Side-chain recognition between a nanobody and Bacteroidales glutamine synthetase

A lone tyrosine, set among leucines and charged side chains, marked a helical site on glutamine synthetase from Bacteroidales. Variants of a nanobody (VHH) were compared against this site, each candidate carrying one replacement in the baseline, the best design up to that point. Every structure and every effect on binding described here came from computation, and none was measured.

Target sequence, possibly a single domain of the enzyme: MKWETYTKKIQIEARVLGDLCMNHIIPVATEYQSMLLDNLYKMRAVFDKEKADRLSKEDAALIEEIADHISAIKTNVDDMVEARKAANKLEDAREKAVAYHDKVEVYFNVIRYHVDKLELIVDNQMWTLPKYRELLFIS

Starting nanobody: QLQLVESGGGLVQAGGSMRLSCAASGFTGLPSVGWHRQAPGKQRELVAKIIVVRINYDDSVKGRFTISRDNTKNTVYLQMNSLKVEDTAVYYCAAIRIVNHIVSEYWGQGTQVTVSS

Co-folded model of the target and the binder:
């Protein structure tokens, strides 16, 4: 694979991953988080504090966990975009390809980890995208 | 140190407008924030809330009241238009915060809104 072809492949994958996270994955996870939090709010209106806390313990944990994964995805996507901008300033084809491998592609696994975690948490009815693996054709 | 402080209440003529503010001191994020009200002799009722990306209104205020949030100021607003005598109540700001899986509920002291005919 030529240097330029490899670079273009990683450029496309990085752009698609960023767009998928920001425009599809995060919005779906946020909607599910909103549903959990609304239910928690309603339970606290109906039950006393002690009972509401006991009955909503698992949902509270999920709400916080979703927030942590969303934050990690946003941070890593932003950092990946900055790394891509830096790599794009390199003129030499080999140097650019190496920068994409060493500085950009390294974000793919950490972002994938958090997306996979969100997929496991989010209700199947809310998860309108195929599984992340199926979208990227990675097995 | 974590507190909610309402402001902007007072006396207003029916048909008038009023804007309530809720300053959320010491909070770094408020996943659930809303306004409640309690009229004399009645139970406290939800008026409007922001749940992350969703906004809900009680049917009695829909179209007249608007809830909004300024995250840079950690402040929640309730814009009340076309006020009716029935809107007379003490208005409370409320928030839910979750840290280490513990749910904490915060309430302001309330601000009186009186709508005269």

Residues were numbered sequentially along each chain, without an antibody numbering scheme. All replacements were in the nanobody.

1. Replacing E with Q at position 105, in CDR3, left the nanobody about as likely to bind, by the model. The amide still lay against target R44 but could not keep the salt bridge, which suggested that this charge pair contributed little. The baseline stood.

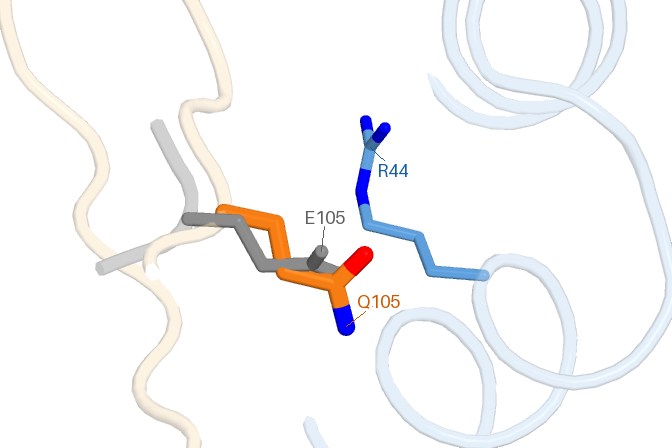
E to Q at position 105 beside target R44, with the old side chain gray, the new one orange and the target blue. These views use one predicted model apiece and draw its polar contacts as dashes; the text counts only contacts that most of the models share.

2. H to R at position 101, in CDR3, made no clear difference to predicted binding. Arginine kept the contact with target A61 and the backbone hydrogen bond to E64, trading packing on E64 for a salt bridge with E58. Histidine was retained.

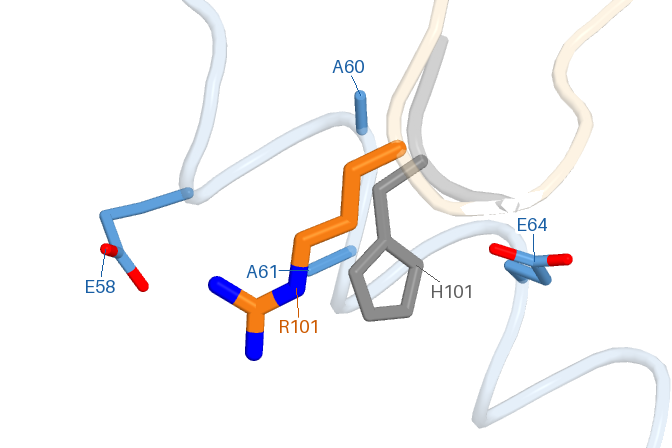
H to R at position 101, with target E58, A60, A61 and E64.

3. With V to W at position 52, in CDR2, the candidate was less likely to bind, by the model, and was set aside. Valine had rested on target T30 and S34. Tryptophan could not be placed reliably, so its contacts offered no explanation.

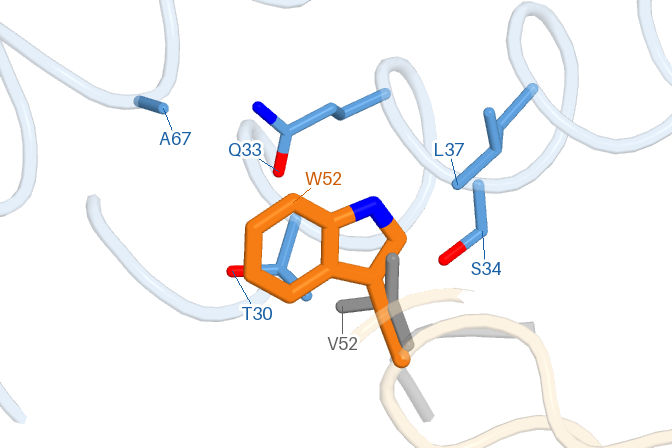
V to W at position 52, with target T30, Q33, S34 and L37.

4. I to L at position 51, in CDR2, made binding more likely in the model. Leucine gave up packing on target S34 but kept the backbone hydrogen bond to it and the contacts with L37 and D38. Nanobody V53 gained a backbone hydrogen bond to target S34, and nanobody R54 reached target M35. Moving the side-chain branch outward may have let the loop settle against the helix. This candidate became the baseline.

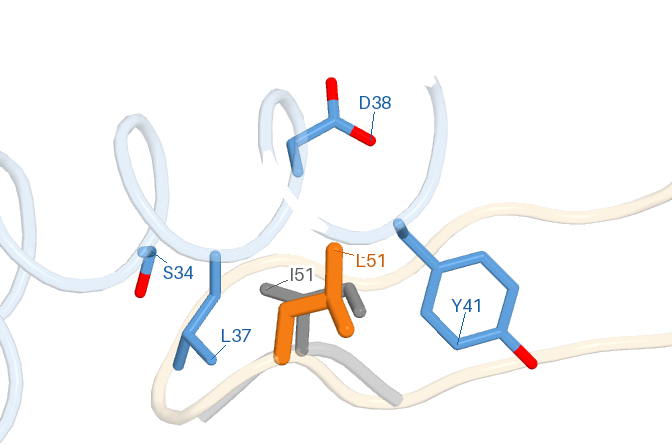
I to L at position 51, with target S34, L37, D38 and Y41.

5. The model rated P to Y at position 31, in CDR1, more likely to bind. Proline had met only target L37, whereas tyrosine also reached I63, E64 and A67. Covering this largely nonpolar patch apparently outweighed two losses: the hydrogen bond from nanobody H36 to target Y41, and the salt bridge from nanobody K49 to target D38. Y31 joined L51 in the baseline.

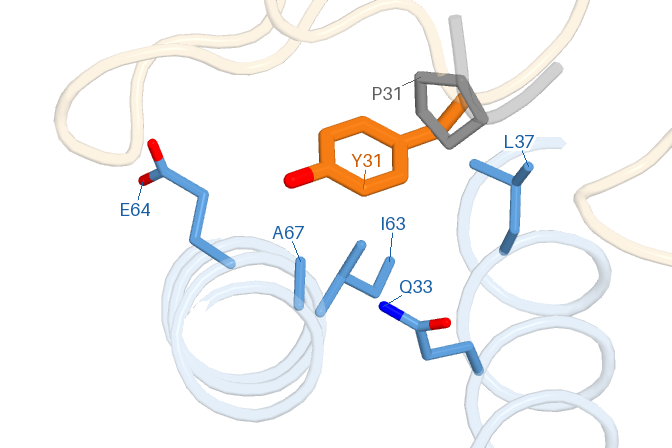
P to Y at position 31, with target L37, I63, E64 and A67.

6. After K to I at position 49, in CDR2, the computed likelihood of binding was much the same. Both side chains leaned on target Y41, now joined by nanobody L46. With its salt bridge already gone, lysine was probably serving through a hydrocarbon stem that isoleucine could imitate. K49 stayed.

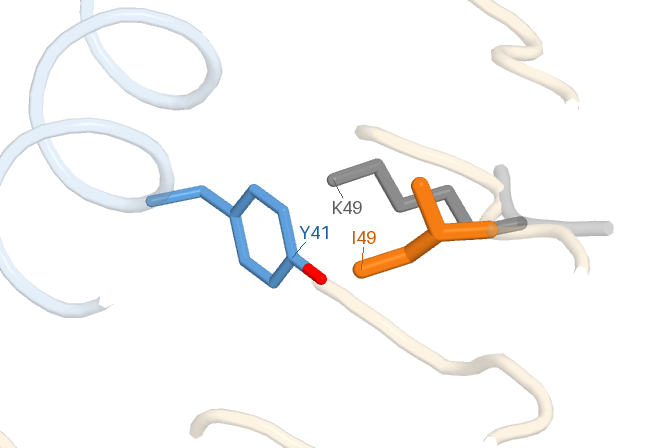
K to I at position 49, with target Y41.

7. Y to N at position 31 lowered the modelled likelihood of binding. The short amide touched target L37 but no longer reached I63, E64 or A67. New polar bonds from nanobody K49 and N56 to target D38 seemingly could not compensate, and tyrosine was kept.

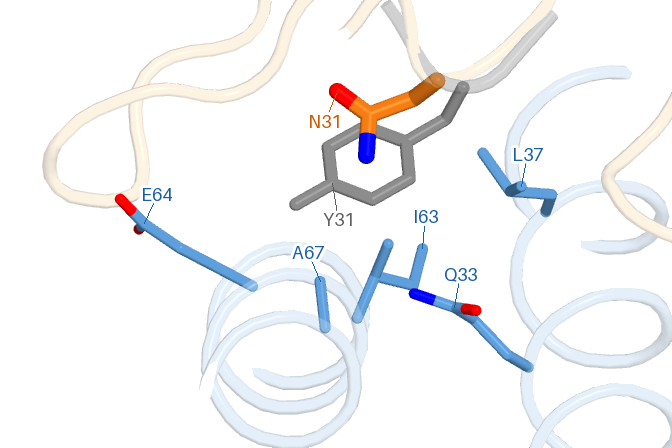
Y to N at position 31, with target L37, I63, E64 and A67.

8. L to A at position 51 gave a candidate less likely to bind, by the model. The backbone hydrogen bond to target S34 and the contact with L37 survived, but a methyl group could not reach D38 and Y41 as leucine had. Nanobody Y31 also lost target L37, I63 and A67, so the cost may have extended to a second loop. L51 remained.

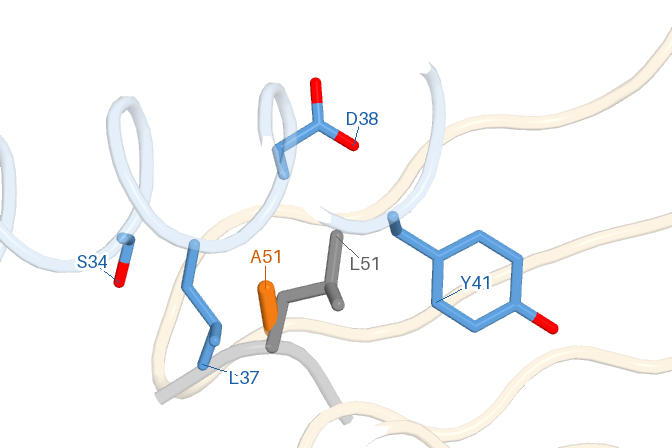
L to A at position 51, with target S34, L37, D38 and Y41.

9. By the model, S to G at position 32, in CDR1, made the nanobody more likely to bind. Serine had pressed on target L37, while glycine only grazed L37 and Y41. Nanobody I96 gained packing on target R44, although nanobody E105 and Y31 lost theirs on R44 and L37, respectively. Extra room or backbone freedom was a plausible cause. G32 entered the baseline.

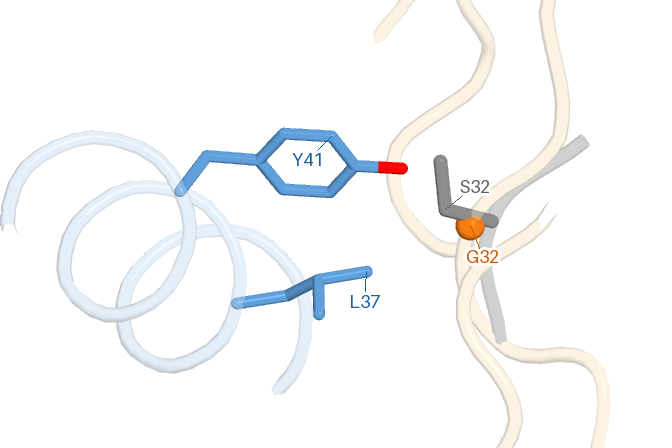
S to G at position 32, with target L37 and Y41.

10. Binding was predicted to be less likely after G to A at position 32. The added methyl group lay against target L37 and Y41, and nanobody I96 shifted from target R44 to L40. Even a small side chain appeared to disturb the fit, and glycine was kept.

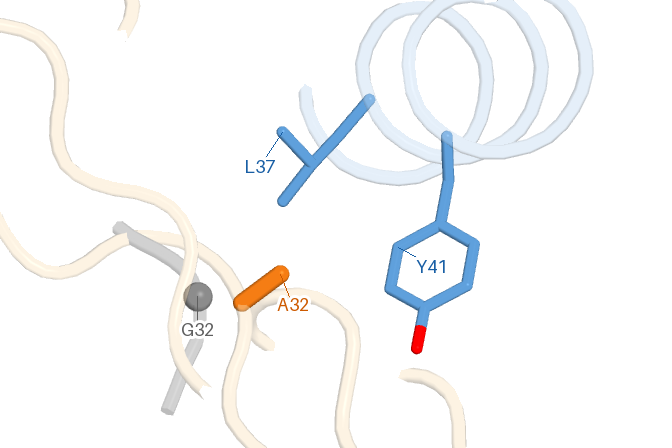
G to A at position 32, with target L37 and Y41.

11. V to K at position 99, in CDR3, left the candidate neither more nor less likely to bind in the model. Like valine, lysine merely brushed target E64, forming no salt bridge despite its complementary charge. The baseline was unchanged.

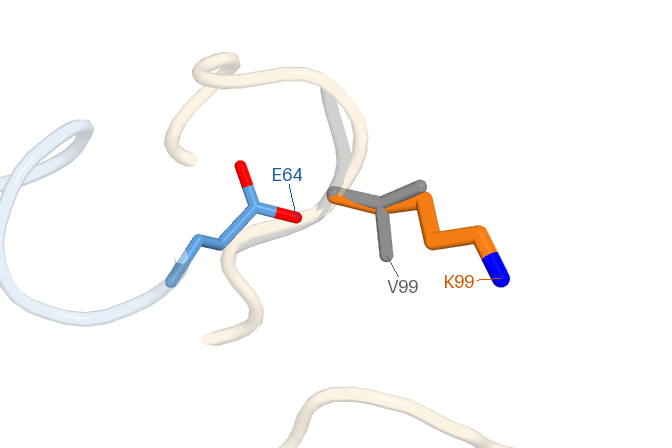
V to K at position 99, with target E64.

12. With V to W at position 33, in CDR1, predicted binding held level. Valine had skimmed target Y41, and tryptophan found no lasting partner on the target, so its bulk probably lay outside the interface. It was not carried forward.

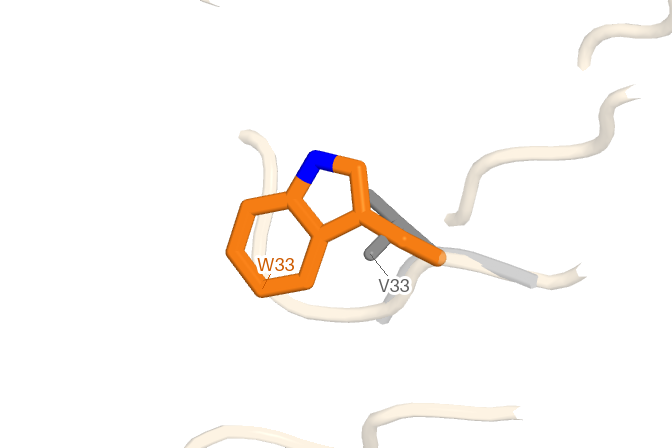
V to W at position 33, with no target residue near enough to draw.

13. G to H at position 32 made the candidate far less likely to bind, by the model. Histidine met target L37, but nanobody Y31 lost target I63 and A67, and nanobody V52 moved from target S34 to T30. The ring seemed to displace its neighbours from useful contacts. G32 stayed.

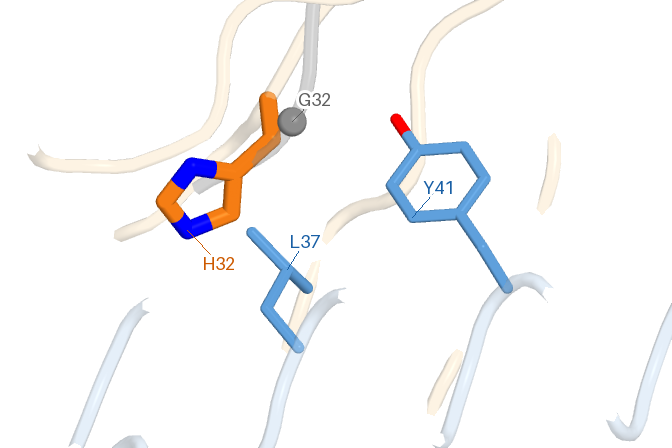
G to H at position 32, with target L37 and Y41.

14. For Y to W at position 31, the model found binding far less likely. Tyrosine had covered target I63 and A67, whereas tryptophan held no stable contact, perhaps because its fused rings were too broad. The polar bonds from nanobody H36 and K49 returned without rescuing the candidate, and the baseline stood.

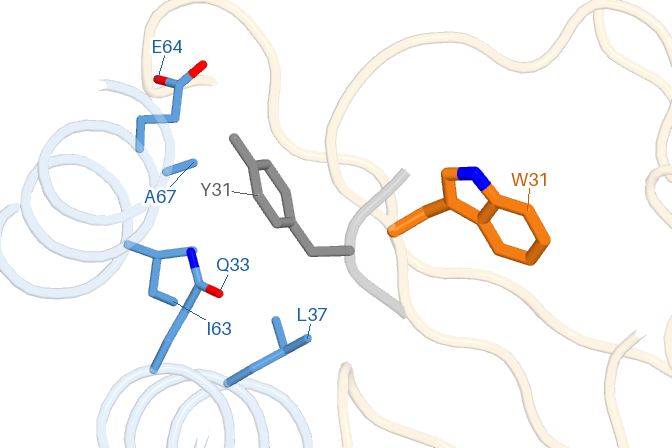
Y to W at position 31, with target L37, I63, E64 and A67.

15. V to F at position 52 reduced the computed likelihood of binding. Phenylalanine kept valine's contacts with target Q33, S34 and L37 and added T30 and I63, while nanobody I96 lost target R44. The contacts gave no clear explanation, though together with the tryptophan result this suggested a limit on size. Valine was retained.

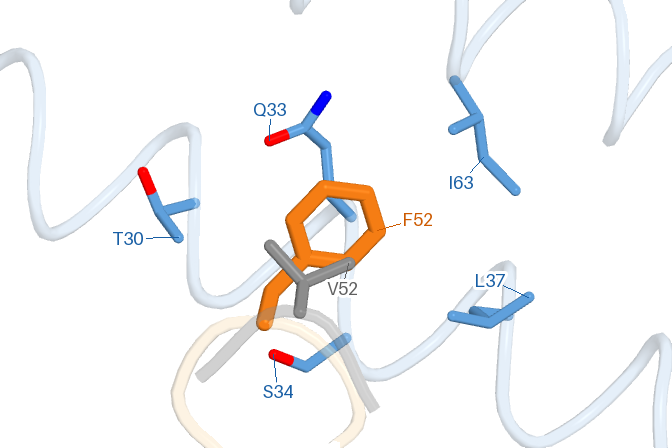
V to F at position 52, with target T30, Q33, S34, L37 and I63.

16. The candidate with I to L at position 96, in CDR3, was about as likely to bind as the baseline, by the model. Both isomers rested on target Y41 and R44, a surface apparently indifferent to their branching. I96 remained.

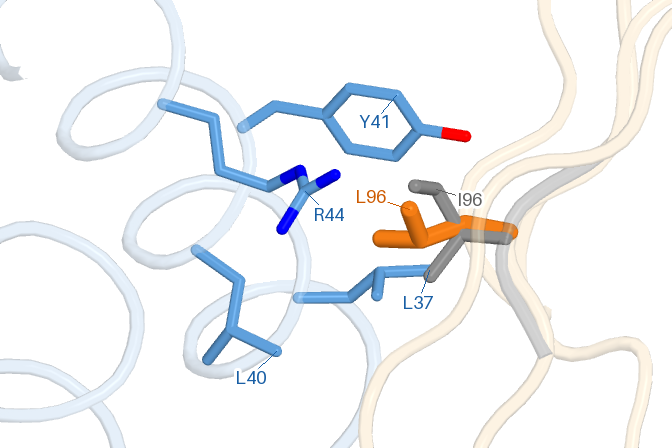
I to L at position 96, with target L37, L40, Y41 and R44.

17. Replacing G with Y at position 32 made binding less likely in the model. Tyrosine gained packing on target L37 and a backbone hydrogen bond to Y41, but nanobody I96 again moved from target R44 to L40. Glycine was kept. Since the smaller histidine had fared worse, size alone did not appear to set the penalty.

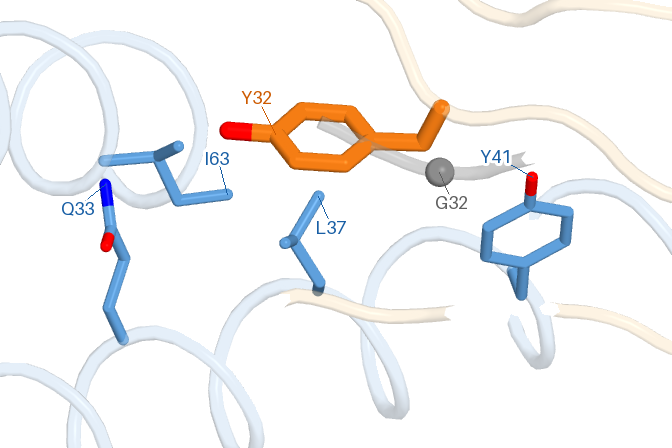
G to Y at position 32, with target Q33, L37, Y41 and I63.

18. V to A at position 99 left the predicted likelihood of binding essentially unchanged. Either residue made only glancing contact with target E64, consistent with a position on the rim of the interface. The baseline kept valine.

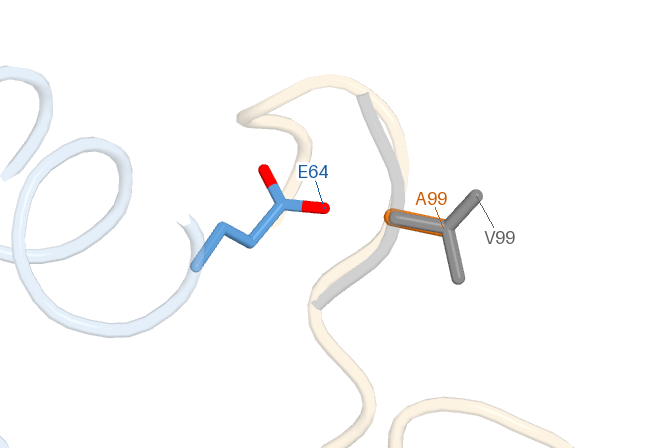
V to A at position 99, with target E64.

The best design combined I to L at position 51, P to Y at position 31 and S to G at position 32. By the model, it was far more likely to bind than the starting nanobody, and its interface was predicted with confidence.

Final nanobody: QLQLVESGGGLVQAGGSMRLSCAASGFTGLYGVGWHRQAPGKQRELVAKILVVRINYDDSVKGRFTISRDNTKNTVYLQMNSLKVEDTAVYYCAAIRIVNHIVSEYWGQGTQVTVSS

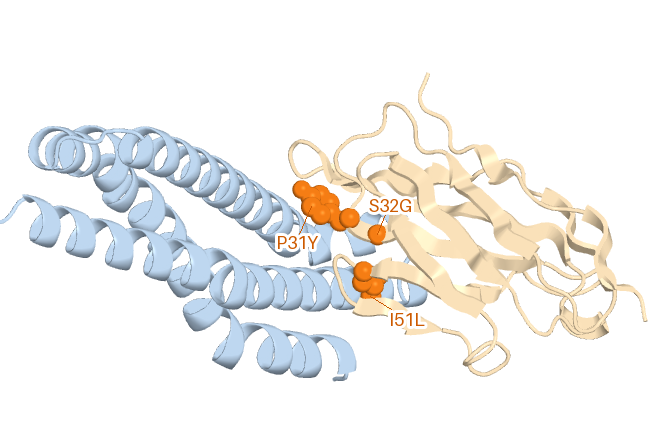
The final complex, with the target pale blue, the nanobody pale orange and the side chains that differ from the start as orange spheres.

The predictions favored a close fit of shape across three loops. In CDR1, they preferred tyrosine at position 31, lying on target I63 and A67, and glycine at 32, beside target L37 and Y41. In CDR2, they preferred leucine at 51, spanning target L37, D38 and Y41, and a compact valine at 52. Nanobody L51, V53 and R54 made backbone hydrogen bonds to target S34, and R54 paired with target E31.

In CDR3, either isoleucine or leucine at 96 served to cover target Y41 and R44. Nanobody I98 lay on target A60, I63 and E64, and nanobody V103 on target L40, though neither position was varied. Nanobody N100 and H101 held target E64 through backbone hydrogen bonds.

Nanobody positions 33, 49, 99, 101 and 105 tolerated the replacements tried, and gaining a salt bridge was no reliable sign of improvement. The predictions disfavored every side chain tried at 32, proline, asparagine or tryptophan at 31, truncation at 51, and large aromatic rings at 52.